Designing an antibody against an SRPBCC family protein

The target is an SRPBCC family protein from Alphaproteobacteria: MPSVEFNDVIDSDADHAWNVLKKFGEISKWHSDIAESRIDNELPDGMVGCVRKLILGDGGIIVERLLATDDVRRSLTYRFEEAPLPLDNYTLTVAVTPLTRERGSFIRWSATFDLREPDPEGKYEKLMQGLIIGGSDSLQAYLRQSR

The starting antibody Fv, numbered sequentially along each chain: VH: EVQLVQSGPELKKPGASVKVSCKASGYTSDYFIDNWVRQAPGQGLEWMGWILDGPSNITYADDFKGRFVFSLDTSVSTAYLQISSLKAEDTAVYYCERKDNDPNWGQGTLVTVSS VL: DIQVTQSPSSLSASVGDRVTITCITSTDVGDFANWYQQKPGKVPKLLISGLLIPKPGVPSRFSGSGSGTDFTLTISSLQPEDVATYYCLQYYNKISTFGQGTKVEIK

A model of the two together, with the target as the first chain:
Amino acid sequence: MPSVEFNDVIDSDADHAWNVLKKFGEISKWHSDIAESRIDNELPDGMVGCVRKLILGDGGIIVERLLATDDVRRSLTYRFEEAPLPLDNYTLTVAVTPLTRERGSFIRWSATFDLREPDPEGKYEKLMQGLIIGGSDSLQAYLRQSR
Amino acid sequence: EVQLVQSGPELKKPGASVKVSCKASGYTSDYFIDNWVRQAPGQGLEWMGWILDGPSNITYADDFKGRFVFSLDTSVSTAYLQISSLKAEDTAVYYCERKDNDPNWGQGTLVTVSS
Amino acid sequence: DIQVTQSPSSLSASVGDRVTITCITSTDVGDFANWYQQKPGKVPKLLISGLLIPKPGVPSRFSGSGSGTDFTLTISSLQPEDVATYYCLQYYNKISTFGQGTKVEIK
């Protein structure tokens, strides 16, 4: 079972970053590669089981279900319900933790997935890691701007 | 299966306006993305911009801000490109593309601007 | 807008040759570039998405690679039906730009 992880230090306090991340249906406001997003199954945003529909910049469609959210630990977990990728059971957790001795926050992205076909060169691990890094960089750029 | 059918060819004089339509069939749609792409005779593809079904989500490429207006009528699953104050350099084939996980292109609409 | 430059502008190759087309962007676009094929007299067709997934029905001889500012489309063994113009498209930050195209012909 492939897994990917990306850890970074971001120049934002953890609660500010979490308040942006926890708005599950609003990802298009901060993620530069997502053209539009909305909650698509008539549940309140942030309720476990709510589903967001993402329209990518190239028109690709990803549908994601919120599996867990934790305001105390500033983490959420979601899975792909539909994606234009040859993988199954994609599950991602993001968490933001205050740094104990510095300003800023630690952000951790972790994901696991199954491959439909063999991938001996690790193409999809690299692809998914690149997408996660790009999203994290988009988030940091957004957080640096005044609101 | 989505099929995109565009309106027929247009012959216009400079200064006139034209409205190209792009009708989708077979599409289940709470969301549309329709890209508009131009190709002048013998030239490459130019991305003009896109329109997304949702609150006022239209983006134009820099060279197409002004005389080019995208619109959408979701009740008939039709996207429109209107070009005002036509110039000879607007002579081109105009394509609509519905981008999703199974993208499809309209057949193209030739707009000819000639005095 | 982000500038996109393809090279070469055209090429002529024999059946069975390996063909490589490159696409350079003016800024880092991550993985967000697509490749399109337009055969003479036909509408364009998406070959390779930015997620590096070949579209259904695209022959396995077509592959994409690259990230950041440098992208490559490779045809491992050119076939007569591959005569076309090929375009890269960057779509970073909700704004897209086509490269100028690469015309591929058979000798």

Every structure and binding effect described here, however plausible, is computed rather than measured.

What does heavy-chain L52Y do to the starting design, our first baseline? Prediction: affinity falls. Neither leucine nor the larger tyrosine at this CDR-H2 position gives a reliable pose, so contacts cannot explain the result, and the baseline stays.

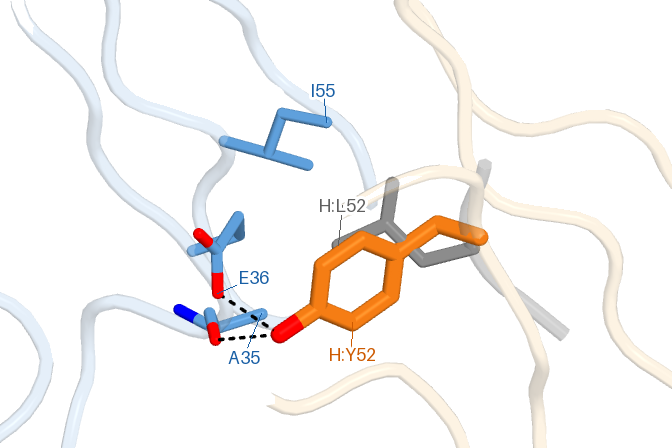
Heavy-chain L52Y near target Ala35, Glu36 and Ile55, with the old side chain gray, the new one orange and the target's residues blue. The close-ups each come from a single predicted structure, whose polar contacts are dashed; the description keeps to bonds found in a majority of the models.

How about heavy-chain D30L in CDR-H1 with light-chain L52V in CDR-L2? Prediction: modelled affinity falls, and the pair is set aside. The antibody's placement is still uncertain, so we cannot say what either residue touches.

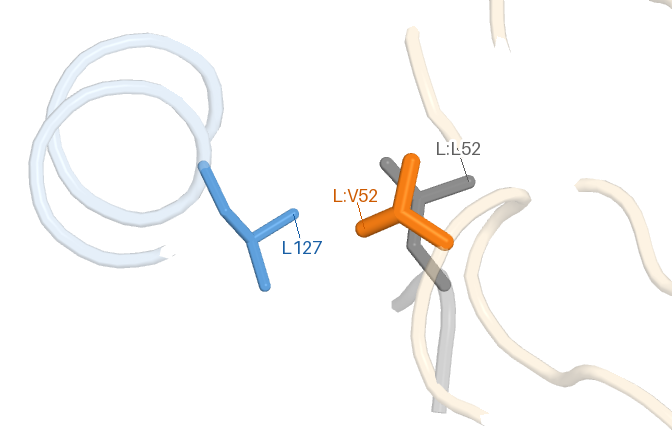
Light-chain L52V near target Leu127.

What happens with heavy-chain I33L and light-chain D31F, one in each chain's first CDR? Prediction: affinity rises, giving a new baseline. A credible pose now emerges. Heavy-chain Leu33 rests on target strand residues Ile55 and Gly59, while light-chain Phe31 meets target Leu127 and Gly130. These nonpolar surfaces plausibly welcome hydrocarbon side chains, though the two mutations share the credit.

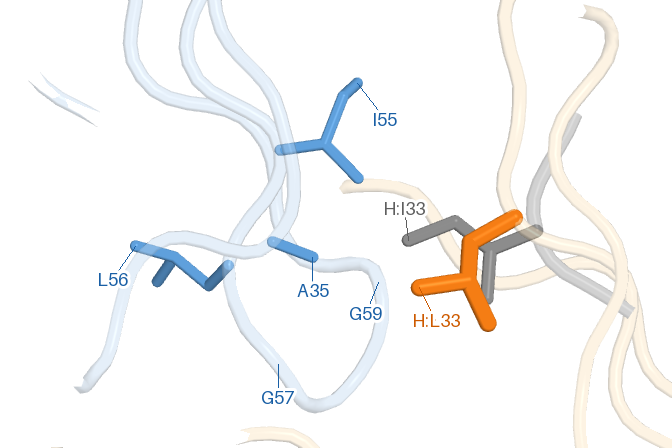
Heavy-chain I33L near target Ile55 and Gly59.

Now put large aromatics in both third CDRs: what follows heavy-chain D100F with light-chain Y92W? Prediction: computed affinity falls sharply, and both are discarded. Heavy-chain Asp100 lies against target Ile61 in the baseline, and light-chain Tyr92 grazes target Ser32 and Asp33. With the substitutions, the pose becomes unreliable again. Added bulk may be responsible, at either site.

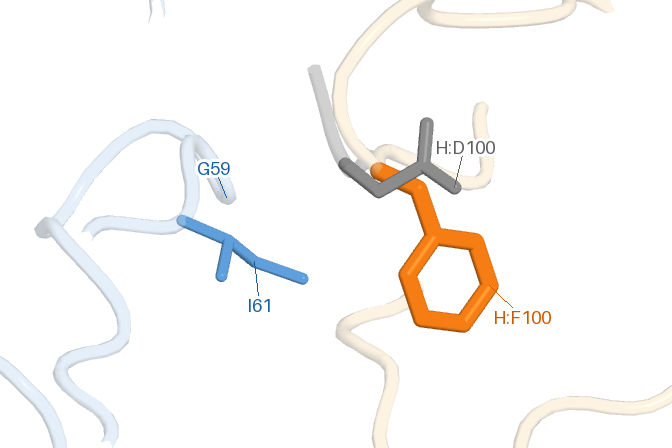
Heavy-chain D100F near target Gly59 and Ile61.

What if two tyrosines go, through heavy-chain Y31N and light-chain Y91L? Prediction: affinity is essentially unchanged, so the baseline stands. Heavy-chain Tyr31 covers target Glu36, Arg38, Lys53 and Ile55; asparagine still touches Lys53 and hydrogen-bonds to Arg38. In CDR-L3, light-chain Leu91 retains the tyrosine's contact with target Gly57 but not Asp58. Gains and losses may cancel.

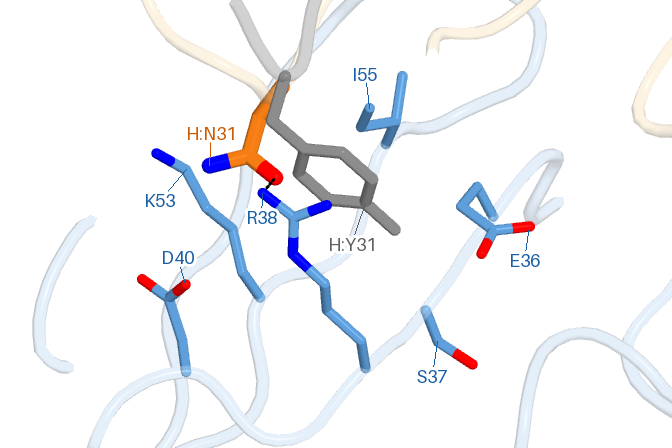
Heavy-chain Y31N near target Glu36, Arg38, Lys53 and Ile55.

And heavy-chain Y31D together with light-chain F32L? Prediction: this design becomes the baseline as predicted affinity rises. Heavy-chain Asp31 exchanges the tyrosine's broad coverage for salt bridges to target Arg38 and Lys53. In CDR-L1, light-chain Leu32 stays against target Asp33 but lacks the phenylalanine's contact with Leu131. Charge pairing, unavailable to tyrosine or asparagine, is a likely contributor, although no design tests it alone.

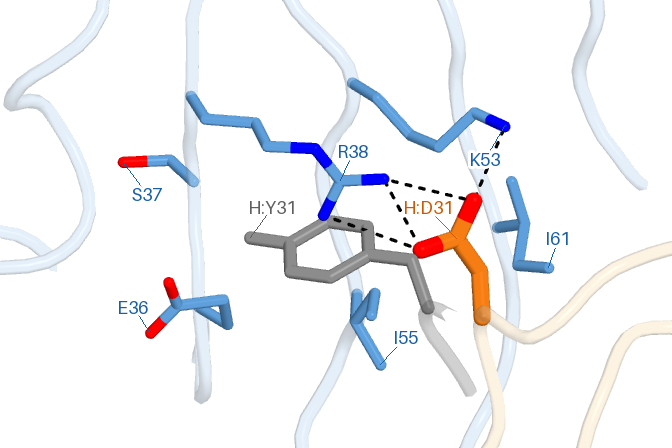
Heavy-chain Y31D near target Arg38 and Lys53.

What does light-chain K94L do by itself in CDR-L3? Prediction: affinity rises, and the leucine is carried forward. The lysine touches target Ser32, Ile34 and Ala35 and hydrogen-bonds to the Ile34 backbone. Leucine gives up that bond and settles against Asp33, Ile34 and Ala35, while neighboring light-chain Asn93 gains a backbone hydrogen bond to target Asp33. This junction of loop and strand seems to prefer a compact nonpolar group.

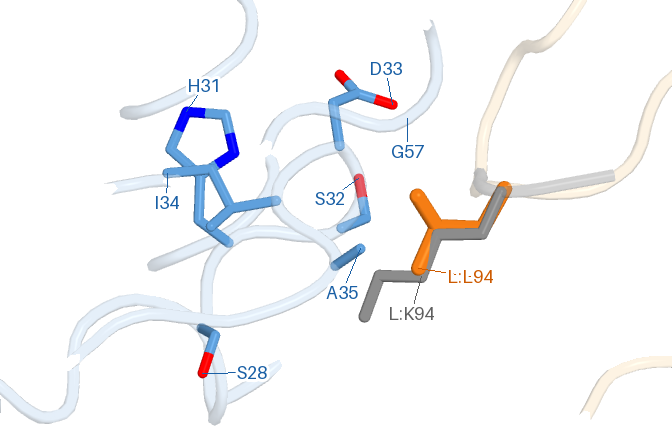
Light-chain K94L near target Ser32, Asp33, Ile34 and Ala35.

How does histidine compare there, in light-chain L94H? Prediction: a steep fall in modelled affinity leaves leucine in place. Histidine hydrogen-bonds to the target backbone at Ser32, Ile34 and Ala35, but light-chain Asn93 loses its bond to target Asp33, and light-chain Ile53 leaves target Tyr124. Polar groups must shed water to make such bonds, which may not repay the disturbed fit.

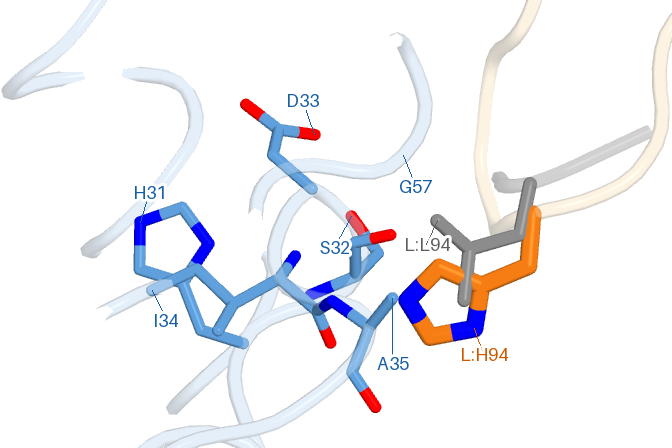
Light-chain L94H near target Ser32, Ile34 and Ala35.

What comes of making two leucines polar with heavy-chain L52D and light-chain L32S? Prediction: affinity falls a long way, and neither is kept. Heavy-chain Leu52 lies against target Glu36; aspartate puts a negative charge beside that acid, and heavy-chain Asp53 ends up close too. Light-chain Ser32 replaces packing on target Asp33 with a hydrogen bond. Repulsion is the natural suspect, though the serine may contribute.

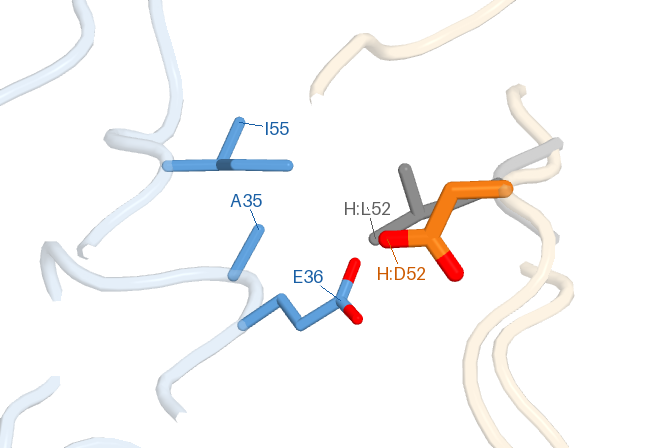
Heavy-chain L52D near target Glu36.

Next, what about light-chain F31V/L94T? Prediction: computed affinity falls heavily, so the baseline holds. Light-chain Phe31 spans target Lys126, Leu127 and Gly130, whereas valine touches Leu127 and Leu131. Light-chain Thr94 keeps the leucine's contacts with target Asp33 and Ala35 but swaps Ile34 for Gly57. Both replacements offer less nonpolar surface, and either could account for the loss.

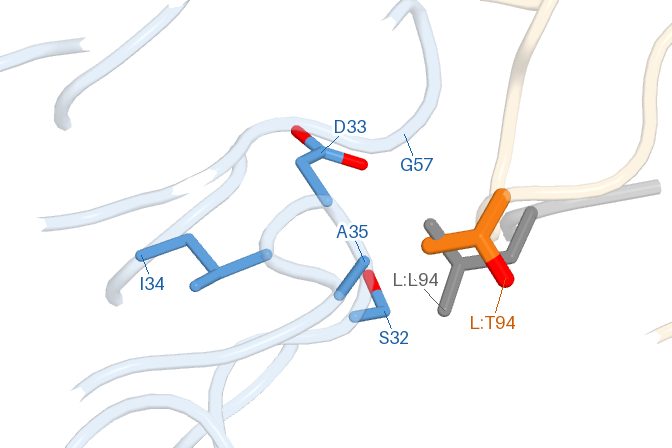
Light-chain L94T near target Asp33, Ile34, Ala35 and Gly57.

What is the effect of heavy-chain N101W in CDR-H3? Prediction: affinity falls sharply, and asparagine stays. Its amide hydrogen-bonds to the backbone of target Ile61, while tryptophan finds no lasting contact with the target. As the only mutation here, it suggests that this strand needs a small, well-placed polar partner.

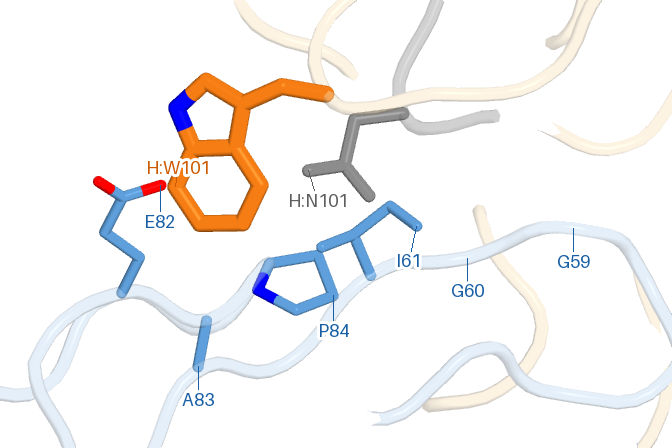
Heavy-chain N101W near target Ile61 and Pro84.

How does heavy-chain N57A fare alongside light-chain L51F? Prediction: the pair is dropped after a large fall in expected affinity. In CDR-H2, alanine loses the asparagine's hydrogen bond to target Glu36, and heavy-chain Asp31 now sits near the like charges of target Glu36 and Asp40. In CDR-L2, phenylalanine keeps the leucine's contacts with target Leu127 and Leu131 but loses Leu85. Either change could be costly.

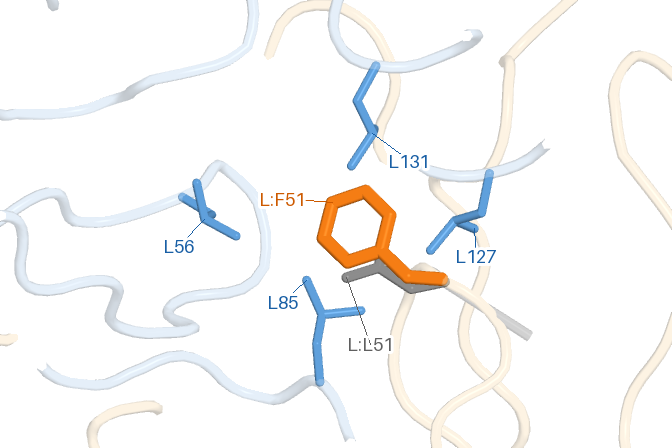
Light-chain L51F near target Leu85, Leu127 and Leu131.

What should we expect from light-chain F31E/S49A? Prediction: affinity falls far below the baseline, which is retained. Of the phenylalanine's partners, glutamate keeps only target Leu127 and forms no salt bridge with Lys126. The framework alanine loses the serine's faint contact with target Asp58, and the pose shifts. A charge probably suits the nonpolar helix face poorly, consistent with the starting aspartate at light-chain position 31.

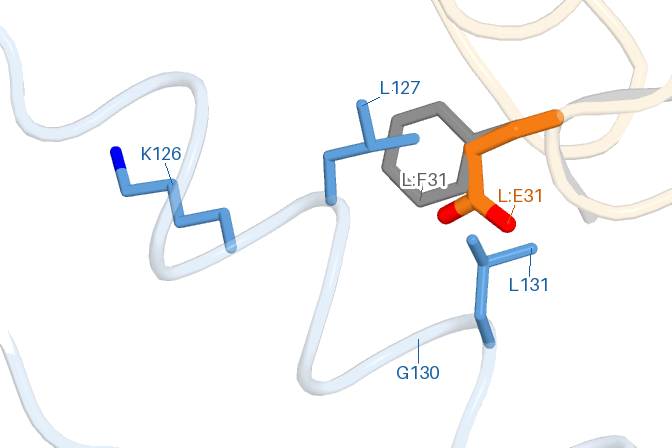
Light-chain F31E near target Lys126, Leu127 and Gly130.

What happens when leucine becomes its isomer, in light-chain L52I? Prediction: modelled affinity rises greatly, establishing a new baseline. Leucine only brushes target Lys123, while isoleucine nestles against Lys123, Tyr124 and Leu127 on the helix, although light-chain Leu51 loses target Leu131. With size and charge unchanged, shape is the likely cause. Branching near the backbone may not suffice, since the shorter valine shares it and was in an earlier unfavorable pair, albeit without a reliable pose.

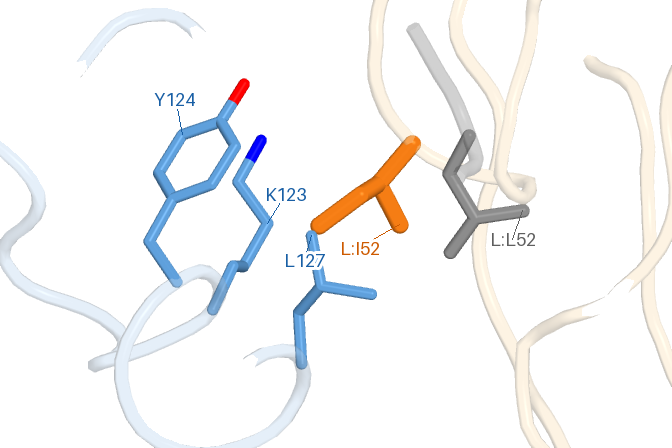
Light-chain L52I near target Lys123, Tyr124 and Leu127.

What results from heavy-chain N57K/K99A, which adds one lysine and removes another? Prediction: affinity rises, and both mutations are kept. In this baseline, heavy-chain Asn57 hardly reaches target Ala35 and Glu36; lysine forms a salt bridge with Glu36 and a hydrogen bond to the Ala35 backbone. In CDR-H3, alanine keeps the old lysine's contact with target Gly59 but not Asp58, which gains a hydrogen bond from light-chain Asn34. Heavy-chain Asp31 trades its salt bridge with target Lys53 for a backbone hydrogen bond. The new charge pair plausibly helps, but its share is unknown.

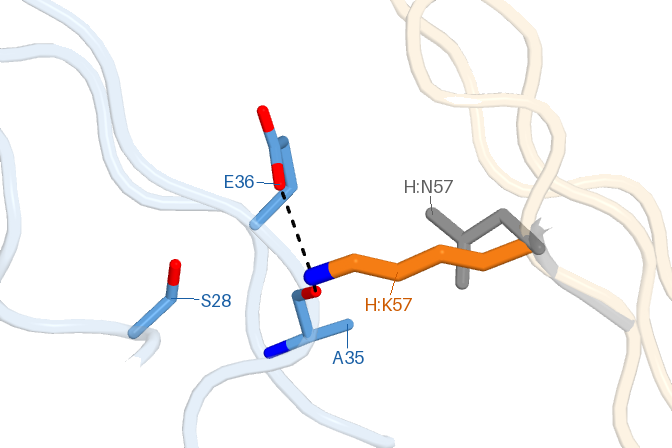
Heavy-chain N57K near target Ala35 and Glu36.

This design is the best overall, with a confidently modelled interface and predicted affinity far above the start. It carries heavy-chain Y31D/I33L/N57K/K99A and light-chain D31F/F32L/L52I/K94L.

Its sequence is: VH: EVQLVQSGPELKKPGASVKVSCKASGYTSDDFLDNWVRQAPGQGLEWMGWILDGPSKITYADDFKGRFVFSLDTSVSTAYLQISSLKAEDTAVYYCERADNDPNWGQGTLVTVSS VL: DIQVTQSPSSLSASVGDRVTITCITSTDVGFLANWYQQKPGKVPKLLISGLIIPKPGVPSRFSGSGSGTDFTLTISSLQPEDVATYYCLQYYNLISTFGQGTKVEIK

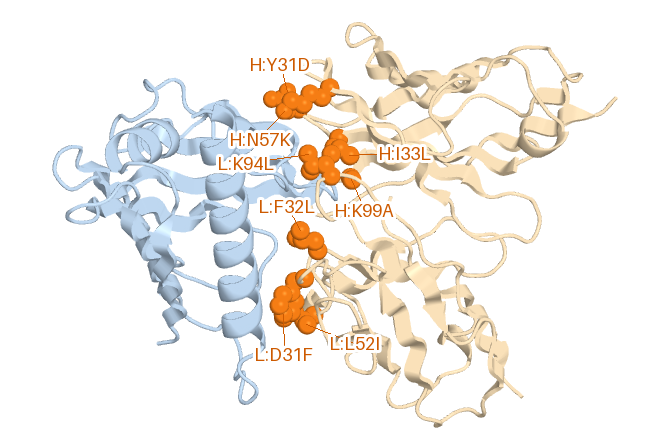
The whole final complex, with the target pale blue, the antibody pale orange and side chains that differ from the start as orange spheres.

So what does this target want? The predictions favor well-fitted nonpolar side chains on its helix around Leu127, supplied by light-chain Phe31, Ile52 and Ile53. They also favor light-chain Leu94 against target Asp33 through Ala35, and heavy-chain Leu33 against target Ile55 and Gly59. On the strands, they favor complementary charges, with heavy-chain Asp31 facing target Arg38 and heavy-chain Lys57 facing target Glu36, plus the small amide of heavy-chain Asn101 at the target Ile61 backbone.

The predictions disfavor acids beside target Glu36, large aromatics at heavy-chain positions 100 and 101, small or charged residues at light-chain position 31, and polar ones at light-chain position 94. The firmest lessons concern light-chain positions 52 and 94 and heavy-chain position 101, each changed alone within a credible pose; the other preferences rest on paired mutations or modelled contacts.